# Editing a nanobody against YybR

YybR is a putative bacterial transcriptional regulator of the helix-turn-helix type, and the binder here is a 120-residue nanobody.

Target sequence: MDTIGDLDAKPVAKQSRHSDYEPPACPVEATLELIGGKWKGIVLFYLLDGRLRFSELKRKIGCVTQRMLTKQLRELEASGLVNRIVYAEVPPRVEYELTTEGKSLEPVLMALKQWGESHAVALLKNRSQQEDHVA

Starting nanobody: QVQLVESGGGLVQPGGSLRLSCAASGFTEDVFLYSWVRQAPGEGFEWVSSIEIAGWKYDGDSAKGRFTTSRDDAKNTLYLQMSNLQPEDTGVYYCATDGDESDDSGQYSWGQGTQVTVSS

A model of the two together, with the target as the first chain:
């Protein structure tokens, strides 16, 4: 396919599409580039327990729009952290799961959860109360 | 509950074309995948094609090269454009979704179907 190209061309068609990309020097920054933002960590967290359908994942998250969740899943799939599984049923069923690399994030996601329970919830409540007083 | 209503079926000569529609209403916020499924007389269900809400398409063997599925997001309507129809395409065509788990029992909602008959 000439759309992928891995030969000596500009980033789209070169033999390595990202040969001139340099990841962040800080490993923490590199990690956040992959899983940062409001939704990606939450999606990865809920998939730790196994495969989920789109509707199940959206319901577990609660406040995400259909369009935003689709975007997050496509980005996580492109990053190699999530697989889309199409079951050949009638009609077919689509589920999402963590890749091996995605599963290796479990200690990180659990640490985020534990720190959140011990610290983040209280800090966010305090910050919100201070912002209300600024008005 | 998602409600699905198919339309556009009918009688057509071999080699002809039809466009089927499936109007979705009700609780569609969790629907991710819409599918066309057909059942020939005396046979089981056959998957025809599917489309994700974001536009990715998945075709069954019978659809490749002849049938095109599409979706109008604003109208919540799924289409199946069928071309070069043959007698073996005769059957009832159903629209189905993956989305409604509100009653904890069903994985899919189905329409009532629309009849397609290809006869010389």
């Amino acid at each position: 396919m000439d759309t992928i190209g891995d030969l000596d061309a500009k980033p789209v068609a070169k033999q390595s599409r990202h040969s001139d990309y340099e990841p962040p020097a800080c490993p923490v920054e590199a990690t956040l580039e992959l899983i940062g933002g409001k939704w990606k960590g939450i999606v990865l967290f809920y998939l730790l327990d196994g495969r989920l359908r789109f509707s199940e994942l959206k319901r577990k998250i609660g406040c995400v729009t259909q369009r935003m969740l689709t975007k997050q899943l496509r980005e996580l799939e492109a990053s190699g952290l999530v697989n889309r599984i199409v079951y050949a049923e009638v009609p077919p069923r689509v589920e999402y799961e963590l890749t091996t690399e995605g599963k290796s994030l479990e200690p990180v996601l659990m640490a985020l959860k534990q720190w959140g329970e011990s610290h983040a919830v209280a800090l966010l409540k305090n910050r919100s109360q201070q912002e209300d007083h600024v008005a | 509950q998602v409600q699905l209503v198919e339309s556009g079926g009918g009688l057509v000569q071999p080699g002809g074309s039809l466009r089927l529609s499936c109007a979705a209403s009700g609780f569609t916020e969790d629907v991710f995948l819409y599918s066309w499924v057909r059942q020939a007389p005396g046979e089981g269900f056959e998957w025809v094609s599917s489309i994700e809400i974001a536009g990715w398409k998945y075709d069954g063997d019978s659809a490749k090269g002849r049938f095109t599925t599409s979706r109008d997001d604003a109208k919540n309507t799924l289409y199946l454009q069928m071309s070069n129809l043959q007698p073996e395409d005769t059957g009832v065509y159903y629209c189905a979704t993956d989305g409604d788990e509100s009653d904890d029992s069903g994985q899919y909602s189905w329409g009532q179907g629309t009849q397609v008959t290809v006869s010389s």

The site on YybR combines a helical face rich in basic residues (Lys58, Arg67, Arg74), strands carrying Arg84 and Val94, and a nonpolar loop formed by Val90, Pro91 and Pro92. Numbering runs sequentially along each chain and follows no antibody scheme.

Every structure and every change in binding described here is predicted, and none is measured. Each variant is built on the baseline, the best design so far, and compared with it.

## The CDR2 and CDR3 loops

What happens when Trp56 changes to Tyr? This CDR2 tryptophan packs against the target's Arg74.

Prediction: The ranking is about level, so the baseline stays. Tyrosine leans on the target's Arg84 instead, and the nanobody's Glu52 loses its salt bridge to Arg74.

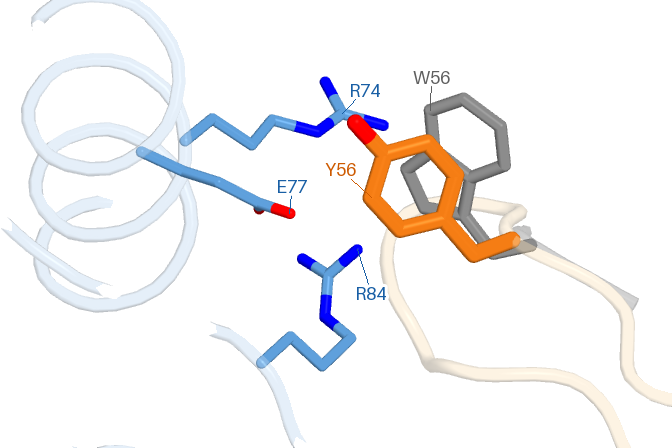
Trp56 to Tyr near the target's Arg74, Glu77 and Arg84, with the old side chain gray, the new one orange and target residues blue. Dashes in these pictures mark polar contacts in a single prediction; the text follows the consensus of the predictions, so the two can differ.

How does Asp98 to His fare? The CDR3 aspartate has a backbone hydrogen bond with the target's Arg53.

Prediction: The edit is expected to hurt, and Asp98 stays. The variant finds no reliable placement on the target. A bulky ring may fit poorly where a short acid sits.

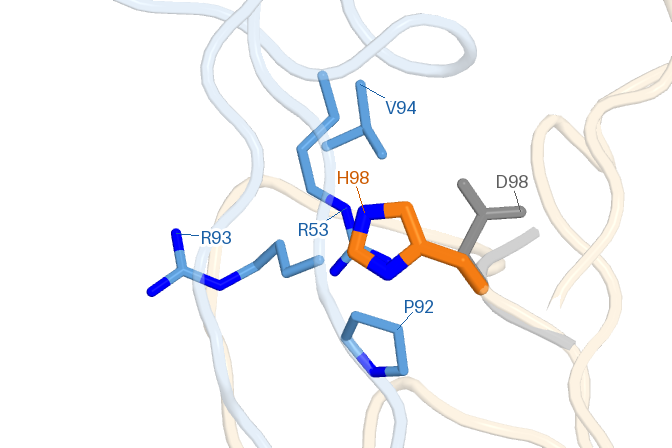
Asp98 to His, laid onto the earlier design's pose, with the target's Arg53, Pro92, Arg93 and Val94.

What about Ala54 to Leu together with Asp100 to Ala? In CDR2, Ala54 only grazes the target's Thr70 and Arg74, while Asp100 in CDR3 makes no lasting contact.

Prediction: The modelled interface improves, and both edits enter the baseline. Leu54 packs against the target's Arg67, Thr70, Lys71 and Arg74, while Ala100 gains no steady partner. The nanobody's Thr28 adds a backbone hydrogen bond with the target's Gln66, and its Asp104 comes near the target's similarly charged Glu56. Arginine and lysine have long hydrocarbon stems that plausibly suit leucine, but neither edit can be credited alone.

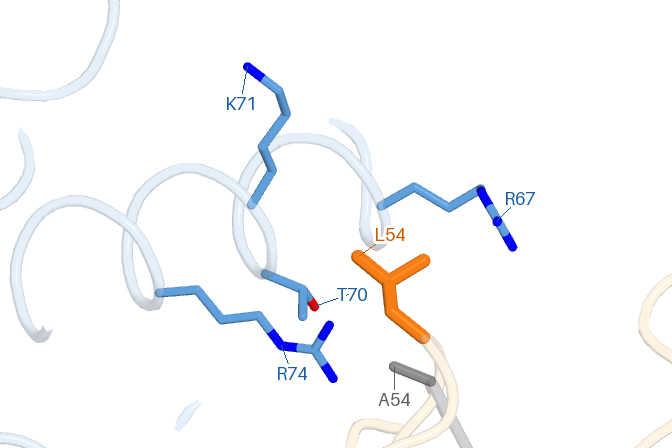
Ala54 to Leu among the target's Arg67, Thr70, Lys71 and Arg74.

What does Glu52 to Asp do? The CDR2 glutamate forms salt bridges with the target's Arg74 and Arg84.

Prediction: The calculation has no clear preference, and Glu52 remains. The shorter acid keeps the bridge to Arg74 but loses Arg84, suggesting that the latter pairing is dispensable here.

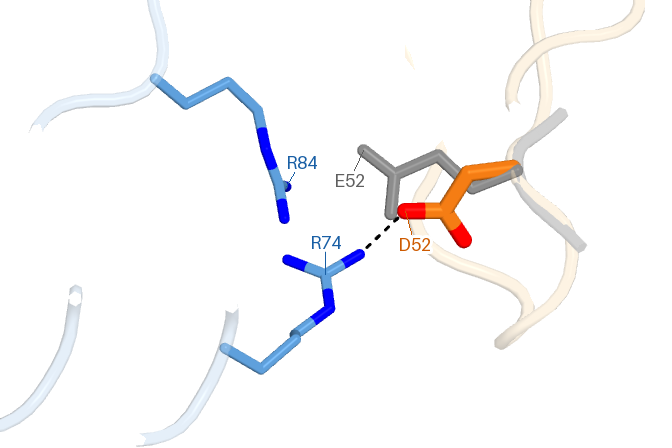
Glu52 to Asp beside the target's Arg74 and Arg84.

Where does Trp56 to Lys rank? In this baseline, the tryptophan rests on the target's Pro11, Arg74 and Arg84.

Prediction: It ranks about the same and is not adopted. Lysine gives up that packing and brings a positive charge close to the target's Arg84. Both look unfavorable, so the contacts do not explain the tie.

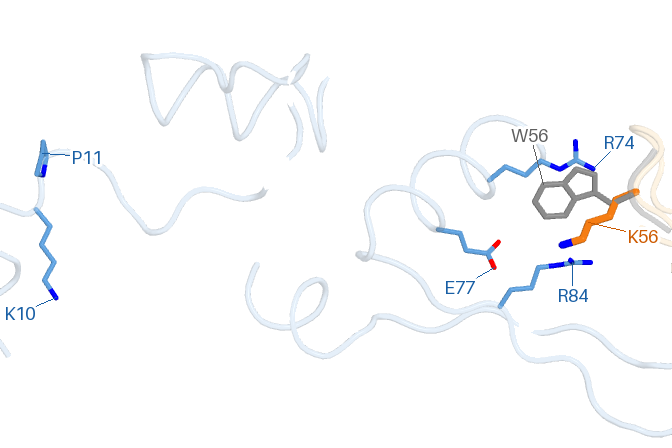
Trp56 to Lys with the target's Lys10, Pro11, Arg74, Glu77 and Arg84.

And Glu101 to Gln? This CDR3 glutamate now only brushes the target's Arg59.

Prediction: Little change in binding is expected, so Glu101 stays. Glutamine has a backbone hydrogen bond with Arg59. The negative charge seems to contribute little in this baseline.

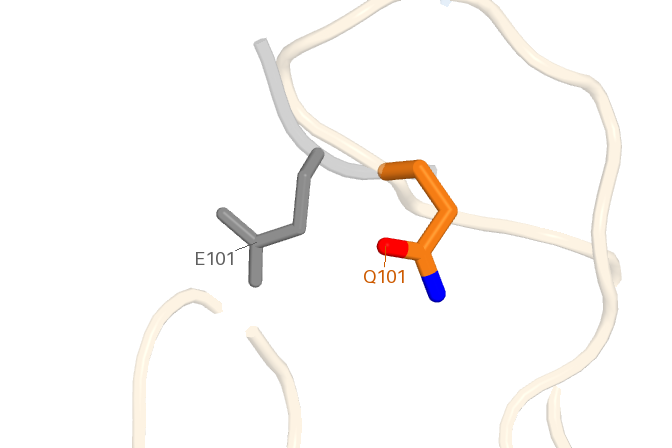
Glu101 to Gln, with no target residue near enough to be drawn.

## CDR1 beside the target's strands

What follows from changing Leu33 to Val? The leucine makes only light contact with the target's Pro92 and Val94.

Prediction: The edit is strongly disfavored by the calculation and is dropped. No dependable pose emerges. Such light contact hardly explains the size of the loss, though valine, shorter and branched nearer the backbone, may alter how the loop is supported.

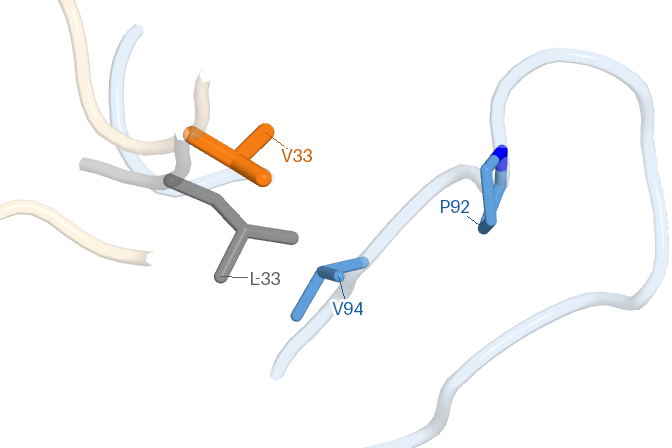
Leu33 to Val next to the target's Pro92 and Val94.

How does Phe32 to Arg compare? The nanobody's ring packs on the target's Phe54 and Val94.

Prediction: This variant ranks far lower, and Phe32 is kept. The calculation cannot place it with confidence. Arginine would put a charge against a nonpolar patch, near the target's own Arg84, which is the likely difficulty.

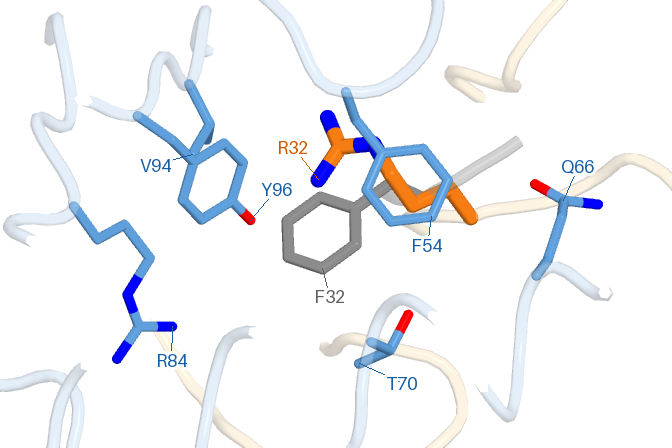
Phe32 to Arg with the target's Phe54, Gln66, Thr70, Arg84, Val94 and Tyr96.

## Along the target's helices

What if Leu54 changes to Phe and Asp104 to Ile? The nanobody's Leu54 lies against the target's Arg67, Thr70, Lys71 and Arg74. Its Asp104, in CDR3, forms a salt bridge with the target's Arg59 while pressing against the acidic Glu56.

Prediction: The modelled interface deteriorates sharply, and neither edit is kept. The variant has no trustworthy pose. A rigid ring may crowd the helix, or isoleucine may suit its charged surroundings poorly, and this variant cannot separate the two.

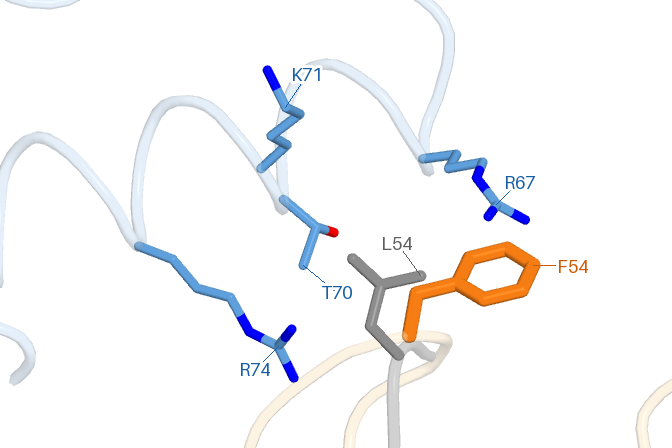
The nanobody's Leu54 to Phe edit beside the target's Arg67, Thr70, Lys71 and Arg74.

What is the effect of Thr28 to Trp? This CDR1 threonine has a backbone hydrogen bond with the target's Gln66.

Prediction: The variant ranks lower and is set aside. Tryptophan finds no steady partner, and the nanobody's Val31 also loses its backbone bond with Gln66. Its Trp47 leaves the target's Val90, its Tyr58 gains packing on Arg84, and its Asp104 no longer crowds Glu56. The large ring appears to shift CDR1 without adding a contact of its own.

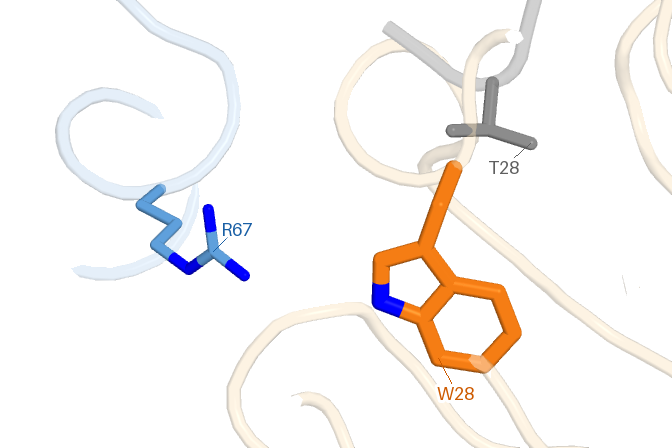
Thr28 to Trp near the target's Arg67, with the old binder laid onto the new pose.

How about Glu29 to Trp, next door? The glutamate just skims the target's Lys58 and Gln66.

Prediction: The calculation disfavors it, leaving the baseline unchanged. Trp29 makes no lasting contact, and the nanobody's Thr28 and Val31 lose their backbone bonds with Gln66. Its Asp30 switches salt bridges from the target's Lys58 to Arg67, and its Tyr58 picks up packing on Arg84. Disturbing the loop's hold on Gln66 probably outweighs these new contacts.

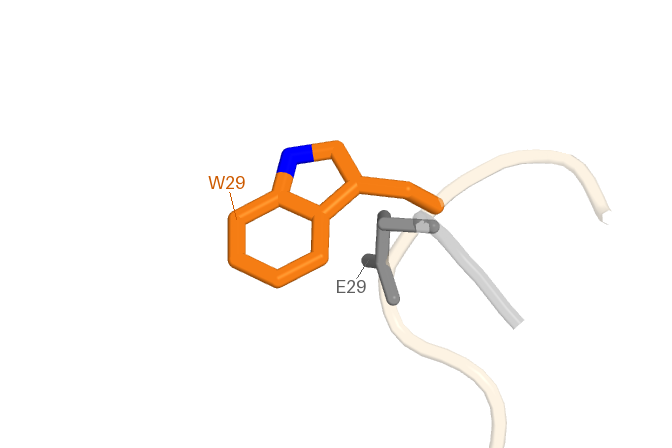
Glu29 to Trp, with the old binder laid onto the new pose and no target residue close enough to show.

## CDR3 and the target's Arg53 to Arg59 stretch

What comes of Asp104 to Glu? The aspartate pairs with the target's Arg59 but also sits against Glu56, another acid.

Prediction: Predicted binding is essentially unchanged, and Asp104 stays. Glutamate holds no steady contact with the target. Losing an attraction and a repulsion together may roughly cancel out.

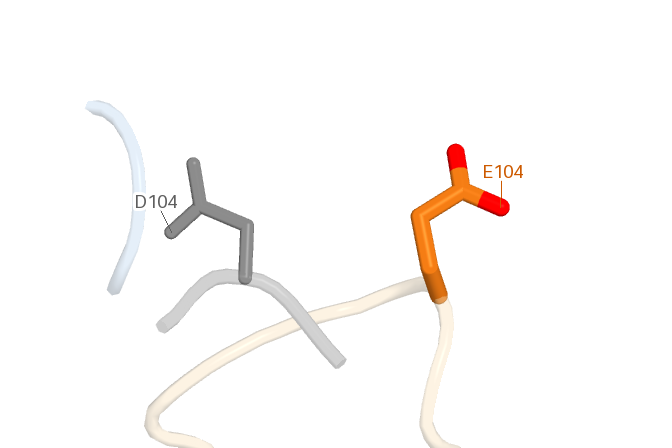
Asp104 to Glu, with the old binder laid onto the new pose and no target residue within drawing range.

What does the calculation make of Gly106 to Ile? With no side chain, this CDR3 residue scarcely reaches the target's Arg53.

Prediction: The edit is favored and joins the baseline. Isoleucine packs on Arg53, probably by supplying nonpolar surface for the arginine's stem. Elsewhere, the nanobody's Phe32 gains packing on the target's Arg84, and its Leu54 gains a backbone hydrogen bond with Arg74. Its Glu101 replaces Asp104 as the acid near the target's Glu56.

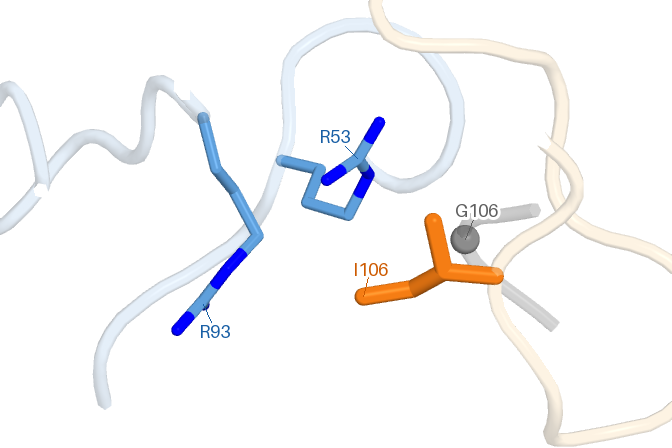
Gly106 to Ile beside the target's Arg53 and Arg93.

Where does Asp98 to Glu land? In the current baseline, the aspartate is only in faint contact with the target's Arg53.

Prediction: It is expected to hurt a great deal, so Asp98 remains. No convincing pose is found, even though the charge is preserved. Together with the histidine result, this suggests that size or loop geometry matters here, which the contacts alone do not reveal.

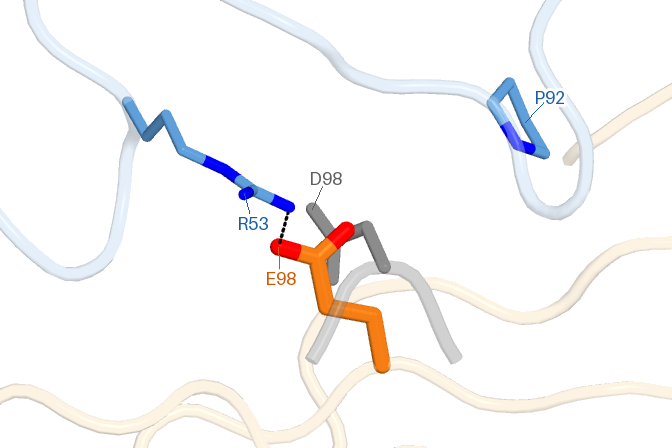
Asp98 to Glu near the target's Arg53 and Pro92.

What happens with Ala100 to Leu? The CDR3 alanine lightly touches the target's Ser55.

Prediction: The variant ranks higher and becomes the baseline. Leucine's contact with Ser55 is just as slight, but the nanobody's Tyr108 gains a hydrogen bond to the target's Arg53. The benefit may be indirect, through the way CDR3 settles.

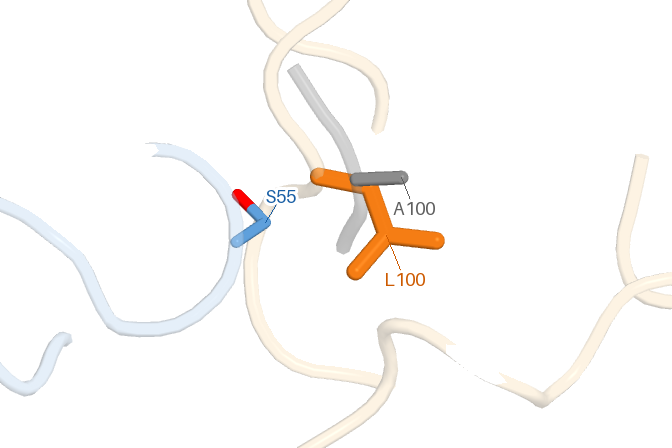
Ala100 to Leu next to the target's Ser55.

## CDR2 and the target's N-terminal loop

How does Trp56 to Tyr fare in this baseline? The tryptophan now packs on the target's Lys10, Pro11, Arg74 and Arg84.

Prediction: The modelled interface deteriorates greatly, and Trp56 is retained. Tyrosine keeps only Arg74. The nanobody's Phe32 loses its packing on the target's Arg84, while its Phe45 gains contact with Val90. Since tyrosine and lysine were both tolerated earlier, the interface may have come to depend on the broader ring as other edits accumulated.

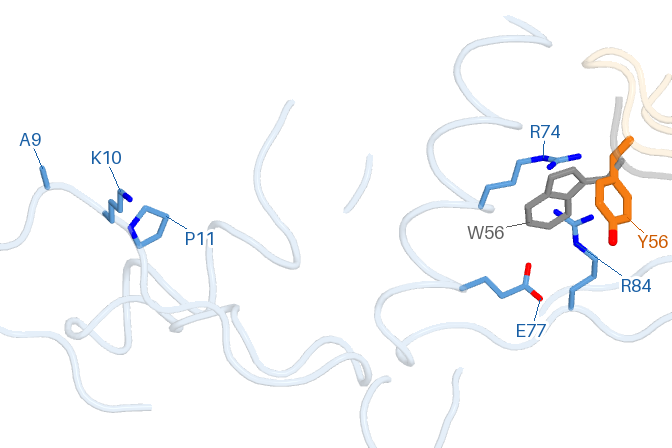
Trp56 to Tyr with the target's Ala9, Lys10, Pro11, Arg74, Glu77 and Arg84.

## The whole interface

The best design carries Ala54 to Leu, Asp100 to Leu (by way of Ala) and Gly106 to Ile. It ranks far higher than the starting nanobody, although its predicted interface is only moderately confident.

Final nanobody: QVQLVESGGGLVQPGGSLRLSCAASGFTEDVFLYSWVRQAPGEGFEWVSSIEILGWKYDGDSAKGRFTTSRDDAKNTLYLQMSNLQPEDTGVYYCATDGLESDDSIQYSWGQGTQVTVSS

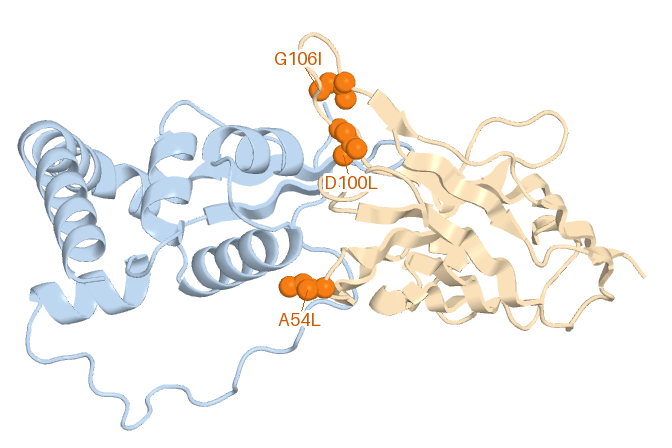
The final complex, with the target pale blue, the nanobody pale orange and side chains that differ from the start shown as orange spheres.

## What YybR wants from a binder

The predictions favor nonpolar packing against this site's basic side chains. The nanobody's Ile106 covers the target's Arg53, its Trp56 spans Arg74, Arg84 and the N-terminal loop, and its Leu54, never tested alone, lies along the helix from Arg67 to Arg74. Leucine is also preferred to alanine at nanobody position 100, despite little direct contact.

They favor keeping an aromatic Phe32 against the target's Phe54 and Val94, with Leu33 beside it and the short Asp98 in CDR3. In the final model, the nanobody's Val37, Trp47, Tyr108 and Trp110 surround the target's Val90 to Pro92 loop, while its Asp30, Glu52 and Asp73 supply salt bridges. Those positions are untested except for 52, where either acid serves.

The calculations argue against tryptophan at nanobody positions 28 and 29, where it disrupts backbone bonding with the target's Gln66, against arginine at 32, and against pairing Phe at 54 with Ile at 104. Conservative edits also need care: valine at 33 and glutamate at 98 are strongly disfavored, as is tyrosine at 56 in the final design.